# Nanobody edits against the transcription antitermination protein RfaH

The starting design was a 113-residue nanobody modelled against RfaH from Gammaproteobacteria. All structures and effects on binding came from computational prediction, and none was measured.

Target sequence: MSTGQASWYLIHAKPRQEALADENLRRQGYETYLPLIRVWRRRQGRNVEVIEPMFPRYLFIRLTESVDDFGPIRSTYGVSNLVRFGQDPARVPDDLIAAIRAHEDEQGIHPHPEPQLKRGDRVRLLAGPMAGYEAIFQARSGQERVLLLIEIAGKLARMKVSAHHIERA

Starting nanobody: DVQLVESGGGLVQPGGSLRLSCAASESISDIFIMAWYRQGPGEQRELVAVIFGLGYTNYADSVKGRFTISRDNAKNMVYLLMSNLRPEDTAVYYCNRLGIGPWGQGTQVTVSS

Structure prediction before any mutation:
Amino acid sequence: MSTGQASWYLIHAKPRQEALADENLRRQGYETYLPLIRVWRRRQGRNVEVIEPMFPRYLFIRLTESVDDFGPIRSTYGVSNLVRFGQDPARVPDDLIAAIRAHEDEQGIHPHPEPQLKRGDRVRLLAGPMAGYEAIFQARSGQERVLLLIEIAGKLARMKVSAHHIERA
Amino acid sequence: DVQLVESGGGLVQPGGSLRLSCAASESISDIFIMAWYRQGPGEQRELVAVIFGLGYTNYADSVKGRFTISRDNAKNMVYLLMSNLRPEDTAVYYCNRLGIGPWGQGTQVTVSS
């Protein structure tokens, strides 16, 4: 008798119901992973940081084919479908899940994405006393900080800020 | 919705190769999953290959080792390289975001009878 091995599979969620799908699947006893990310949104004239699904419309579920009942998954509120190749649920490589988790902060949430920047690129500050100002990317200073060149009153100044508090201008 | 246009299909002999292309109307850099499907005569549409935003891929068993999905975000293109084609690969091929958004017209691949 062969023993099934647990694998990750892909759930297609209904629009904006990723958290509901996650909650309902967990309530049924399934192990799930809904990657979340911190993003900046402009609301009522100000920037606010919110937590959203990292991959809209998708979450992951860990199942063992010889043990788990796949039947209730499709009928779970918030779930559109379990993704399949023909009759077979589509596997997600374990190392993909590991790579996604590797960038989570201490709260299990991905920080605001860093843009891919080169020296000289223009950026906009999202937070801090200089929020809204544009600056020029100079270098990365460690894993979480960047060095910017910013013009204040006609003069250029260097400043270090969080890499998570800038966006490409 | 992103519009997707498939091309590159044609008539090929068994054992031959084709490269299908999928042109997107908008940037696909932020699209985590792109996929190819196919629909043979009298068959339901089936998922053939998937590519994730981090470059990971997965394939239906029937095409594993013969087909390669890839993407070029700079060109807004998704590709399917098909090698060692068999008559059973005859189908209309579609690219799609795993069932999200509209289906294109597809591109016909015919492996000689």
């Amino acid at each position: 008798m062969s023993t099934g091995q647990a694998s990750w599979y892909l759930i297609h969620a209904k629009p904006r119901q990723e958290a509901l799908a996650d909650e309902n699947l967990r309530r049924q006893g399934y192990e799930t992973y809904l990657p979340l990310i911190r993003v900046w949104r402009r609301r009522q004239g100000r920037n606010v940081e919110v937590i959203e699904p990292m991959f809209p419309r998708y979450l992951f579920i860990r199942l063992t084919e010889s043990v788990d009942d796949f039947g209730p998954i499709r009928s779970t509120y918030g779930v559109s479908n379990l993704v399949r190749f023909g009759q077979d649920p589509a596997r997600v490589p374990d190392d993909l899940i590991a790579a996604i988790r590797a960038h989570e902060d201490e709260q299990g949430i991905h920080p605001h994405p860093e843009p891919q920047l080169k020296r000289g690129d223009r950026v906009r500050l999202l937070a801090g006393p200089m929020a809204g100002y544009e600056a020029i990317f100079q270098a990365r200073s460690g894993q979480e900080r960047v060095l910017l060149l910013i013009e204040i009153a006609g003069k250029l100044a260097r400043m270090k800020v969080s890499a998570h508090h800038i966006e490409r201008a | 919705d992103v519009q997707l246009v498939e091309s590159g299909g044609g008539l090929v002999q068994p054992g031959g190769s084709l490269r299908l292309s999928c042109a997107a109307s908008e940037s696909i850099s932020d699209i985590f999953i792109m996929a190819w499907y196919r629909q043979g005569p009298g068959e339901q549409r089936e998922l053939v290959a998937v590519i994730f935003g981090l470059g990971y891929t997965n394939y239906a068993d029937s095409v594993k080792g013969r087909f390669t999905i890839s993407r070029d975000n700079a060109k807004n293109m998704v590709y399917l390289l098909m090698s060692n084609l068999r008559p059973e690969d005859t189908a209309v091929y579609y690219c799609n975001r795993l069932g999200i958004g509209p289906w294109g017209q597809g591109t016909q691949v015919t492996v000689s009878s």

Residues are numbered sequentially along each chain, without an antibody numbering scheme. The nanobody lay across a largely hydrophobic surface. In CDR1, Phe32 met target Phe55 and Ile100, and Ile33 met target Leu10. In CDR2, Phe52 and Tyr56 covered target Leu96, while Asn58 hydrogen-bonded to the backbone of target Arg91. Binder Leu47, Val50, Asn58 and Ala60 surrounded target Phe85, and CDR3 ran alongside target Arg57 and Tyr58.

Each design was made from, and compared with, the best one so far, called the parent.

## Design 1

Changing binder leucine 98 to phenylalanine was predicted to weaken binding. The leucine had rested against target Tyr58, but the edited nanobody could not be placed reliably. A rigid ring may have fitted poorly there, although no contacts were available to show it. The parent was retained.

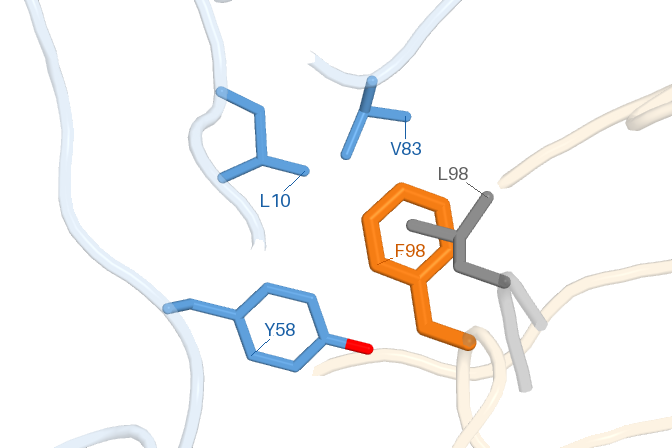
Leucine 98 to phenylalanine near target Leu10, Tyr58 and Val83, with the old side chain gray, the new one orange and target residues blue. These views use one predicted model apiece and draw its polar contacts as dashes; some don't hold up in repeat predictions, and the text doesn't count them.

## Design 2

Binder phenylalanine 32 to leucine, together with glycine 99 to aspartate, lowered predicted affinity. Phe32 had contacted target Phe55 and Ile100, whereas Gly99 had no consistent partner. The resulting pose was uncertain, neither edit could be blamed individually, and both were dropped.

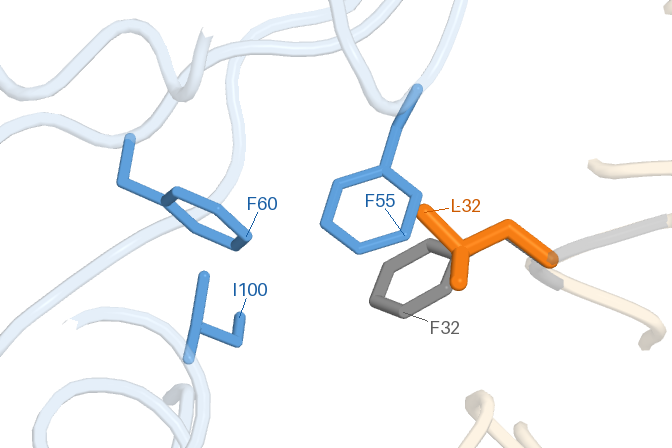
Phenylalanine 32 to leucine, overlaid on the parent's pose, with target Phe55, Phe60 and Ile100.

## Design 3

With binder glycine 53 changed to tyrosine, the nanobody was expected to be a stronger binder. The glycine had made no lasting contact, while the new ring lay against target Phe55. Binder Phe32 also gained target Tyr58, and Leu98 gained target Val83, so the benefit may have come from better seating of several loops. This design became the parent.

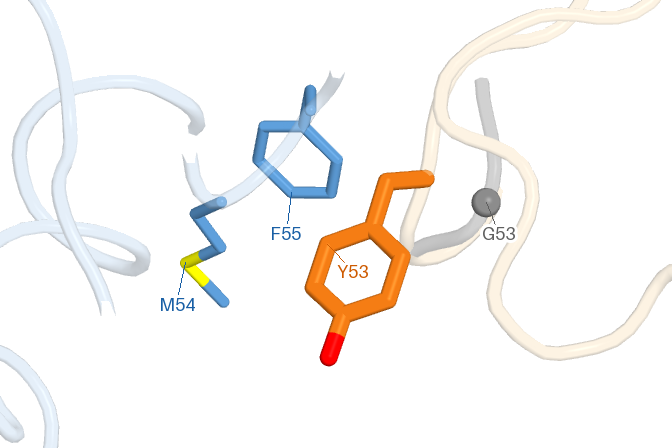
Glycine 53 to tyrosine beside target Met54 and Phe55.

## Design 4

Editing binder phenylalanine 52 to leucine made predicted affinity fall sharply. The ring had spanned target Val92, Pro93 and Leu96, but leucine reached only Leu96. Hydrophobic character alone was apparently insufficient for a patch that suited a broad, flat side chain. Phe52 was kept.

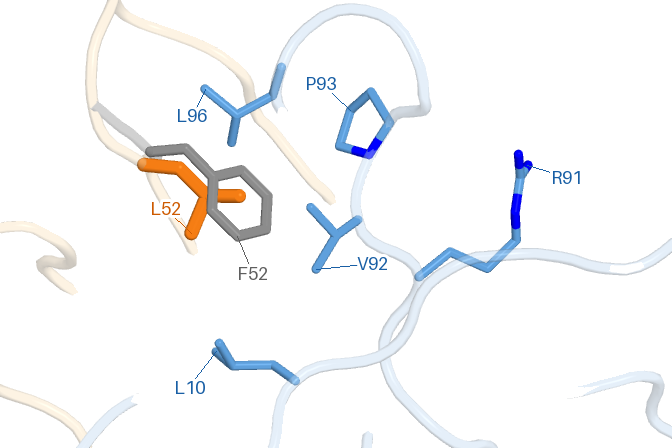
Phenylalanine 52 to leucine with target Val92, Pro93 and Leu96.

## Design 5

Binder tyrosine 56 to tryptophan and asparagine 58 to tryptophan together left predicted affinity about the same. The nanobody adopted a different pose. Trp58 left target Phe85 and Arg91, took over Tyr56's former site on target Pro93, Asp95 and Leu96, and hydrogen-bonded to Asp95. Trp56 moved along the target helix to Ala99, Ile100 and His103. The new contacts seemed merely to replace the old, and the parent stood.

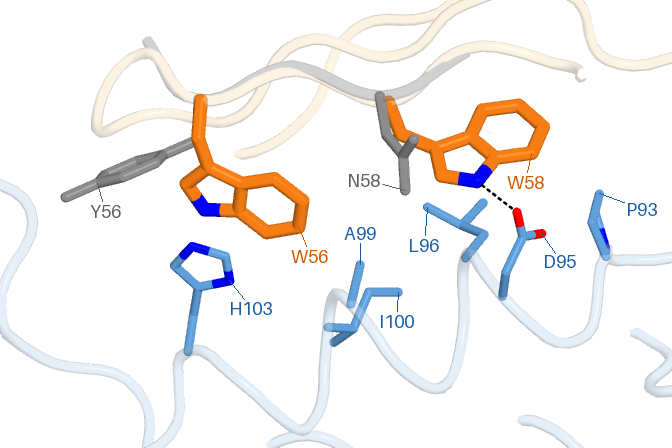
Tyrosine 56 and asparagine 58 to tryptophan, with the parent overlaid on the new pose, near target Pro93, Asp95, Leu96, Ala99, Ile100 and His103.

## Design 6

Changing binder asparagine 58 to serine had little effect on predicted binding. The smaller polar residue preserved both the contact with target Phe85 and the hydrogen bond to the backbone of target Arg91. The edit was not adopted.

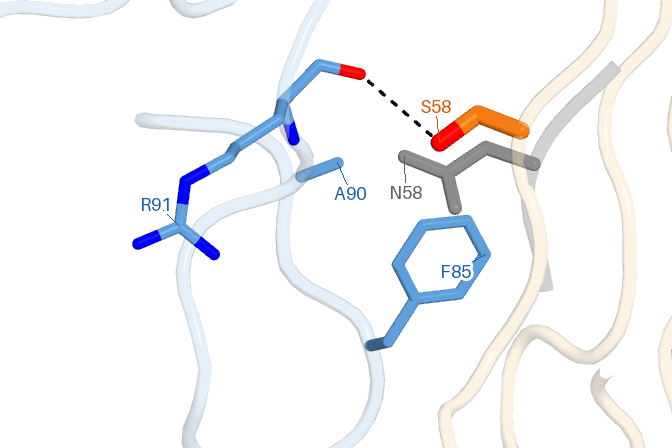
Asparagine 58 to serine beside target Phe85 and Arg91.

## Design 7

Binder phenylalanine 32 to leucine, this time alone, was predicted to weaken binding. In the parent, the ring sat among target Leu10, Phe55, Tyr58, Phe60 and Leu96. Leucine kept the aromatic neighbours but lost Leu10 and Leu96, suggesting that it underfilled the site. The parent was unchanged.

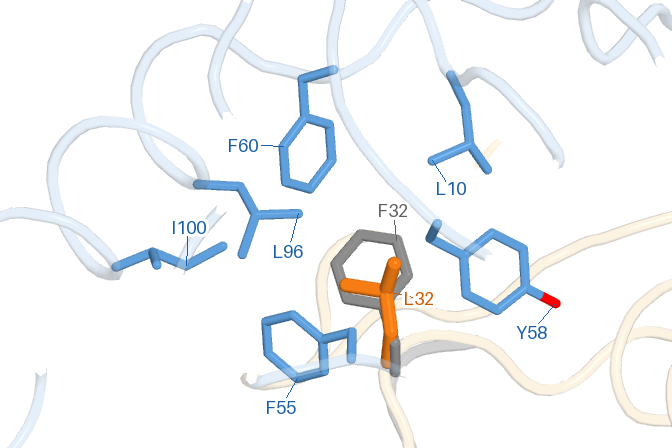
Phenylalanine 32 to leucine among target Leu10, Phe55, Tyr58, Phe60 and Leu96.

## Design 8

When binder tyrosine 59 to arginine was combined with glycine 99 to aspartate, predicted affinity rose. Position 59 only grazed target Phe85, and position 99 only grazed target His12, both before and after. These contacts did not explain the gain or reveal which edit caused it. Both edits were carried forward in the new parent.

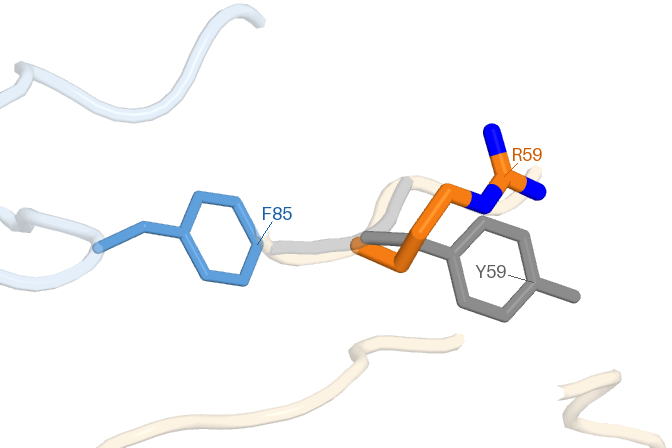
Tyrosine 59 to arginine near target Phe85, with the parent overlaid on the new pose.

## Design 9

The edit of binder leucine 98 to tyrosine gave a design expected to be a much weaker binder. Leucine had contacted target Tyr58 and Val83, while tyrosine retained only Val83 and the pose shifted. Binder Phe52 lost target Val92, Ala60 lost target Phe85, and Asn58 lost its hydrogen bond to target Arg91. The bulkier residue appeared to unseat distant parts of the interface, and it was discarded.

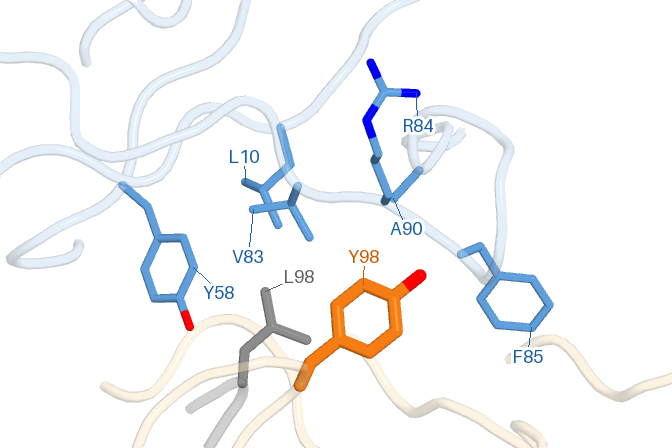
Leucine 98 to tyrosine near target Leu10, Tyr58, Val83 and Phe85.

## Design 10

Trimming binder tyrosine 53 to alanine left predicted affinity essentially unchanged. Contacts with target Met54 and Phe55 gave way to a faint touch on Leu96, and binder Phe32 exchanged target Leu10 for Ile100. The ring was therefore dispensable in this parent, and the gain in design 3 may partly have reflected replacing a flexible glycine. Tyr53 stayed.

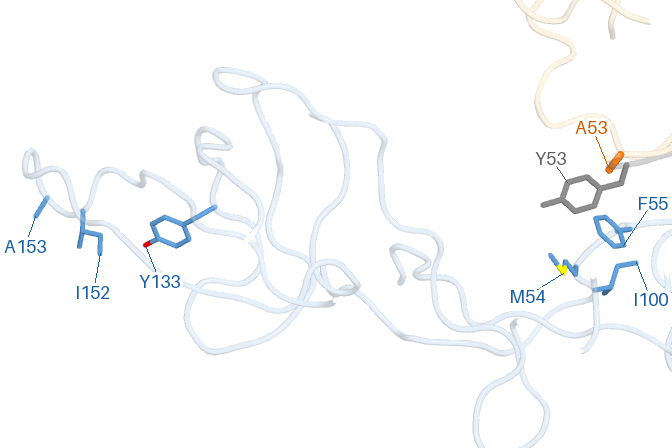
Tyrosine 53 to alanine near target Met54, Phe55 and Ile100.

## Design 11

Binder leucine 98 to tryptophan was predicted to weaken binding greatly. Tryptophan kept target Tyr58 but lost Val83. Binder Ile33's contact and Arg97's backbone hydrogen bond with target Tyr58 also disappeared, as did the contact between binder Ile100 and target Arg57. The large ring probably pushed neighbouring residues off the target, and Leu98 was retained.

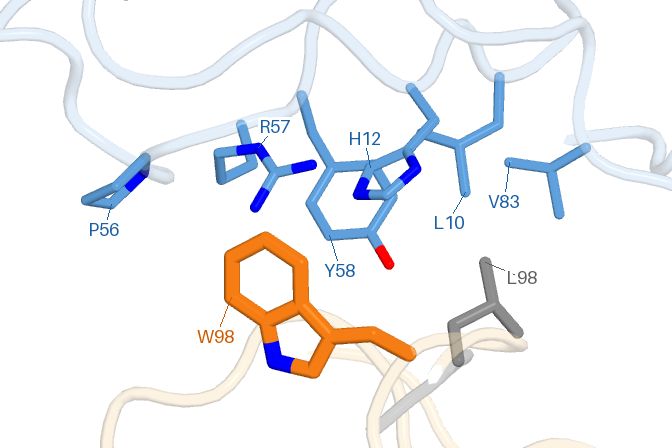
Leucine 98 to tryptophan near target Arg57, Tyr58 and Val83.

## Design 12

Predicted affinity fell steeply with binder phenylalanine 32 to tryptophan plus valine 50 to histidine. Trp32 kept target Phe55 and Tyr58 and reached Pro56, but lost Leu10, Phe60 and Leu96. His50 still met target Phe85, while binder Phe52 lost target Pro93. Either excess bulk at position 32 or a polar ring at position 50 could have been responsible. Neither edit was kept.

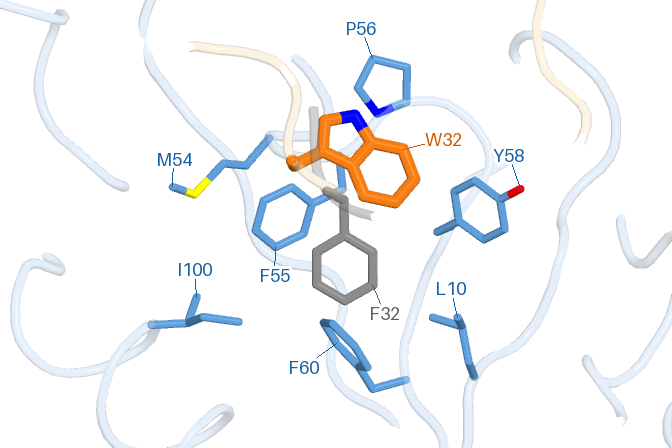
Phenylalanine 32 to tryptophan among target Leu10, Phe55, Pro56, Tyr58 and Phe60.

## Design 13

Pairing binder tyrosine 53 to asparagine with leucine 54 to valine was expected to yield a weaker binder. Asn53 let go of target Met54 and Phe55, and the shorter Val54 hardly reached target Leu96. Binder Phe32 also lost target Leu10, and Phe52 lost target Val92 and Pro93. Because alanine had been tolerated at position 53, loss of that ring alone was an unlikely explanation. The parent remained.

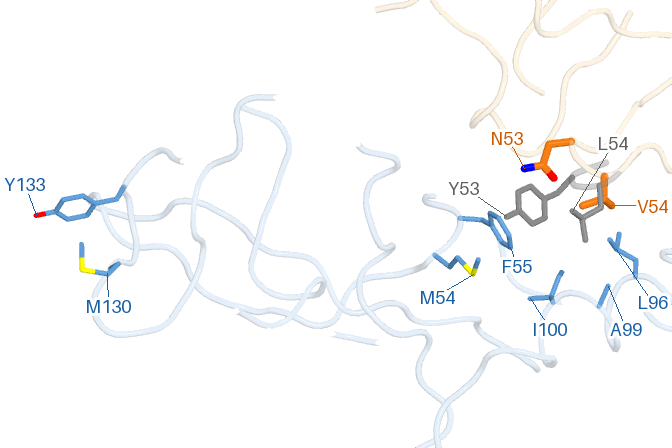
Tyrosine 53 to asparagine and leucine 54 to valine near target Met54, Phe55 and Leu96.

## Design 14

Changing binder arginine 59 to leucine reduced predicted affinity. Both side chains only brushed target Phe85, although binder Arg97 lost its backbone hydrogen bond to target Tyr58. The result supported a role for Arg59, but its local contacts gave no reason for it. Arginine was kept.

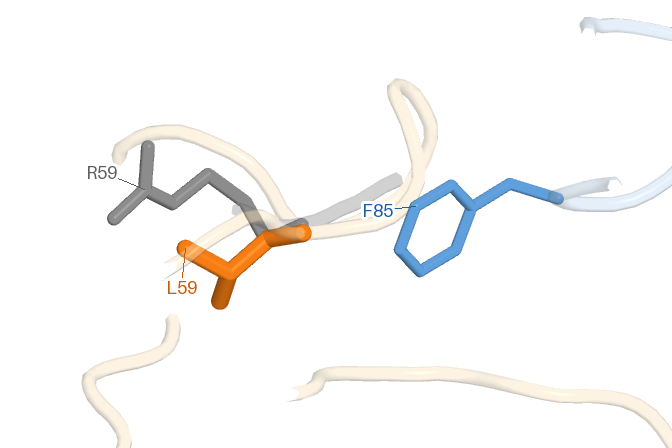
Arginine 59 to leucine near target Phe85.

## Design 15

Binder phenylalanine 32 to tyrosine was predicted to strengthen binding. The pose shifted, and the ring kept target Phe55 while exchanging Leu10, Tyr58, Phe60 and Leu96 for Ile37 and Met54. Binder Ile33 gained target Phe55, and Tyr53 gained packing and a hydrogen bond with target His110. Binder Arg97 lost its backbone bond to target Tyr58, and Leu98 lost target Val83. The added hydroxyl may have favored moving the ring out of its nonpolar site into a better overall arrangement. This design became the parent.

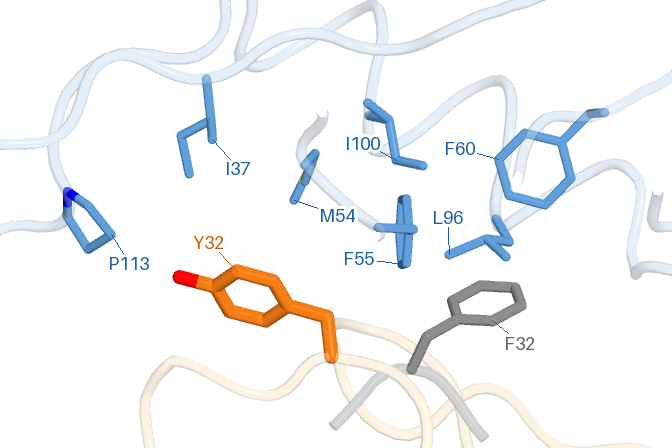
Phenylalanine 32 to tyrosine with target Ile37, Met54, Phe55 and Phe60.

## Design 16

In the new parent, binder leucine 98 to tyrosine caused a large fall in predicted affinity. Leucine had packed against target Tyr58 and hydrogen-bonded to it through the backbone, whereas tyrosine met only target His12. Binder Ile100 lost target Tyr58, and Tyr56 lost target Ala99. The shifted pose apparently accommodated a ring no better, and the edit was rejected.

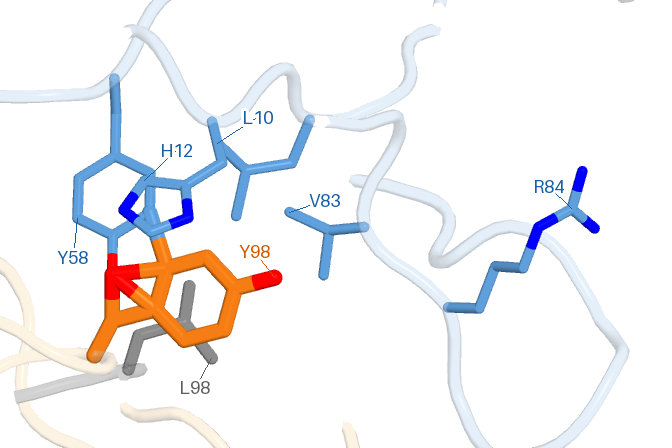
Leucine 98 to tyrosine near target His12, Tyr58 and Val83.

## Design 17

With binder isoleucine 100 changed to glutamate, predicted affinity held roughly steady. Glutamate formed a salt bridge with target Arg57 and a hydrogen bond with target His12. However, it gave up packing on target Tyr58, and binder Asp99 lost target His12. Those losses and the cost of desolvating a charge plausibly offset the gains. The parent was retained.

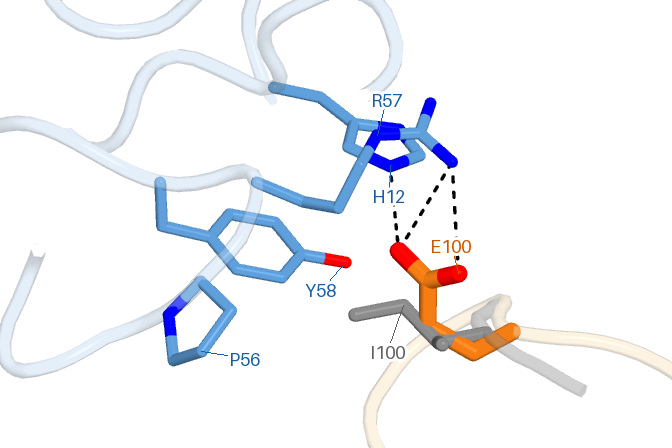
Isoleucine 100 to glutamate with target His12, Arg57 and Tyr58.

## Design 18

Binder asparagine 58 to isoleucine made little difference to predicted binding. Isoleucine kept target Phe85 and traded the hydrogen bond to target Arg91 for packing on Pro93. Binder Val50 lost target Phe85, and Phe52 lost target Pro93, so the contacts seemed to be redistributed without net benefit. Asn58 stayed.

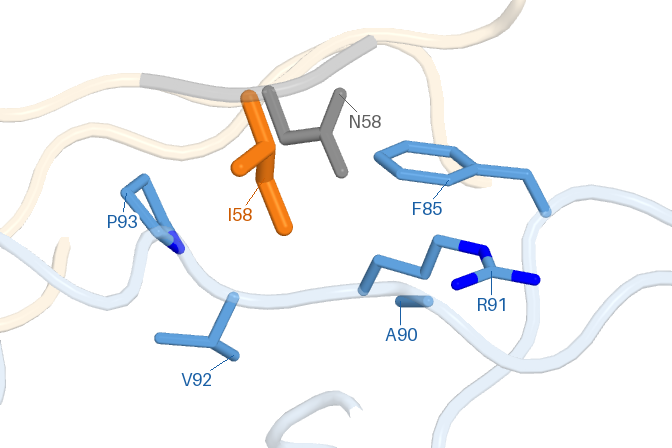
Asparagine 58 to isoleucine near target Phe85, Arg91 and Pro93.

## The best design and what RfaH favored

Design 15 was the best overall, with a confidently modelled interface and much higher predicted affinity than the start. It carried phenylalanine 32 to tyrosine, glycine 53 to tyrosine, tyrosine 59 to arginine and glycine 99 to aspartate.

Final nanobody: DVQLVESGGGLVQPGGSLRLSCAASESISDIYIMAWYRQGPGEQRELVAVIFYLGYTNRADSVKGRFTISRDNAKNMVYLLMSNLRPEDTAVYYCNRLDIGPWGQGTQVTVSS

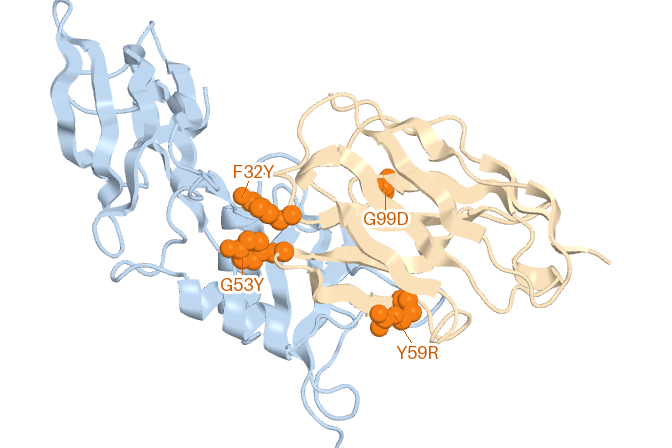
The final complex, with the target pale blue, the nanobody pale orange and side chains that differ from the start as orange spheres.

The predictions favored aromatic coverage of the target's hydrophobic face. Binder position 52 needed a ring over target Pro93 and Leu96, and position 32 did best with tyrosine against target Ile37, Met54 and Phe55. Binder Tyr53 added contact with target His110, although alanine had served equally well in the earlier pose. Position 98 needed leucine rather than an aromatic residue against target Tyr58.

Binder positions 58 and 100 tolerated both polar and nonpolar residues, and new hydrogen bonds or a salt bridge there brought no predicted gain. Binder Arg59 was favored for unclear reasons, while Asp99 was never assessed alone.

The predictions argued against rings at binder position 98 and leucine at positions 32, 52 or 59. They also disfavored Trp32 with His50 and Asn53 with Val54, though only as pairs.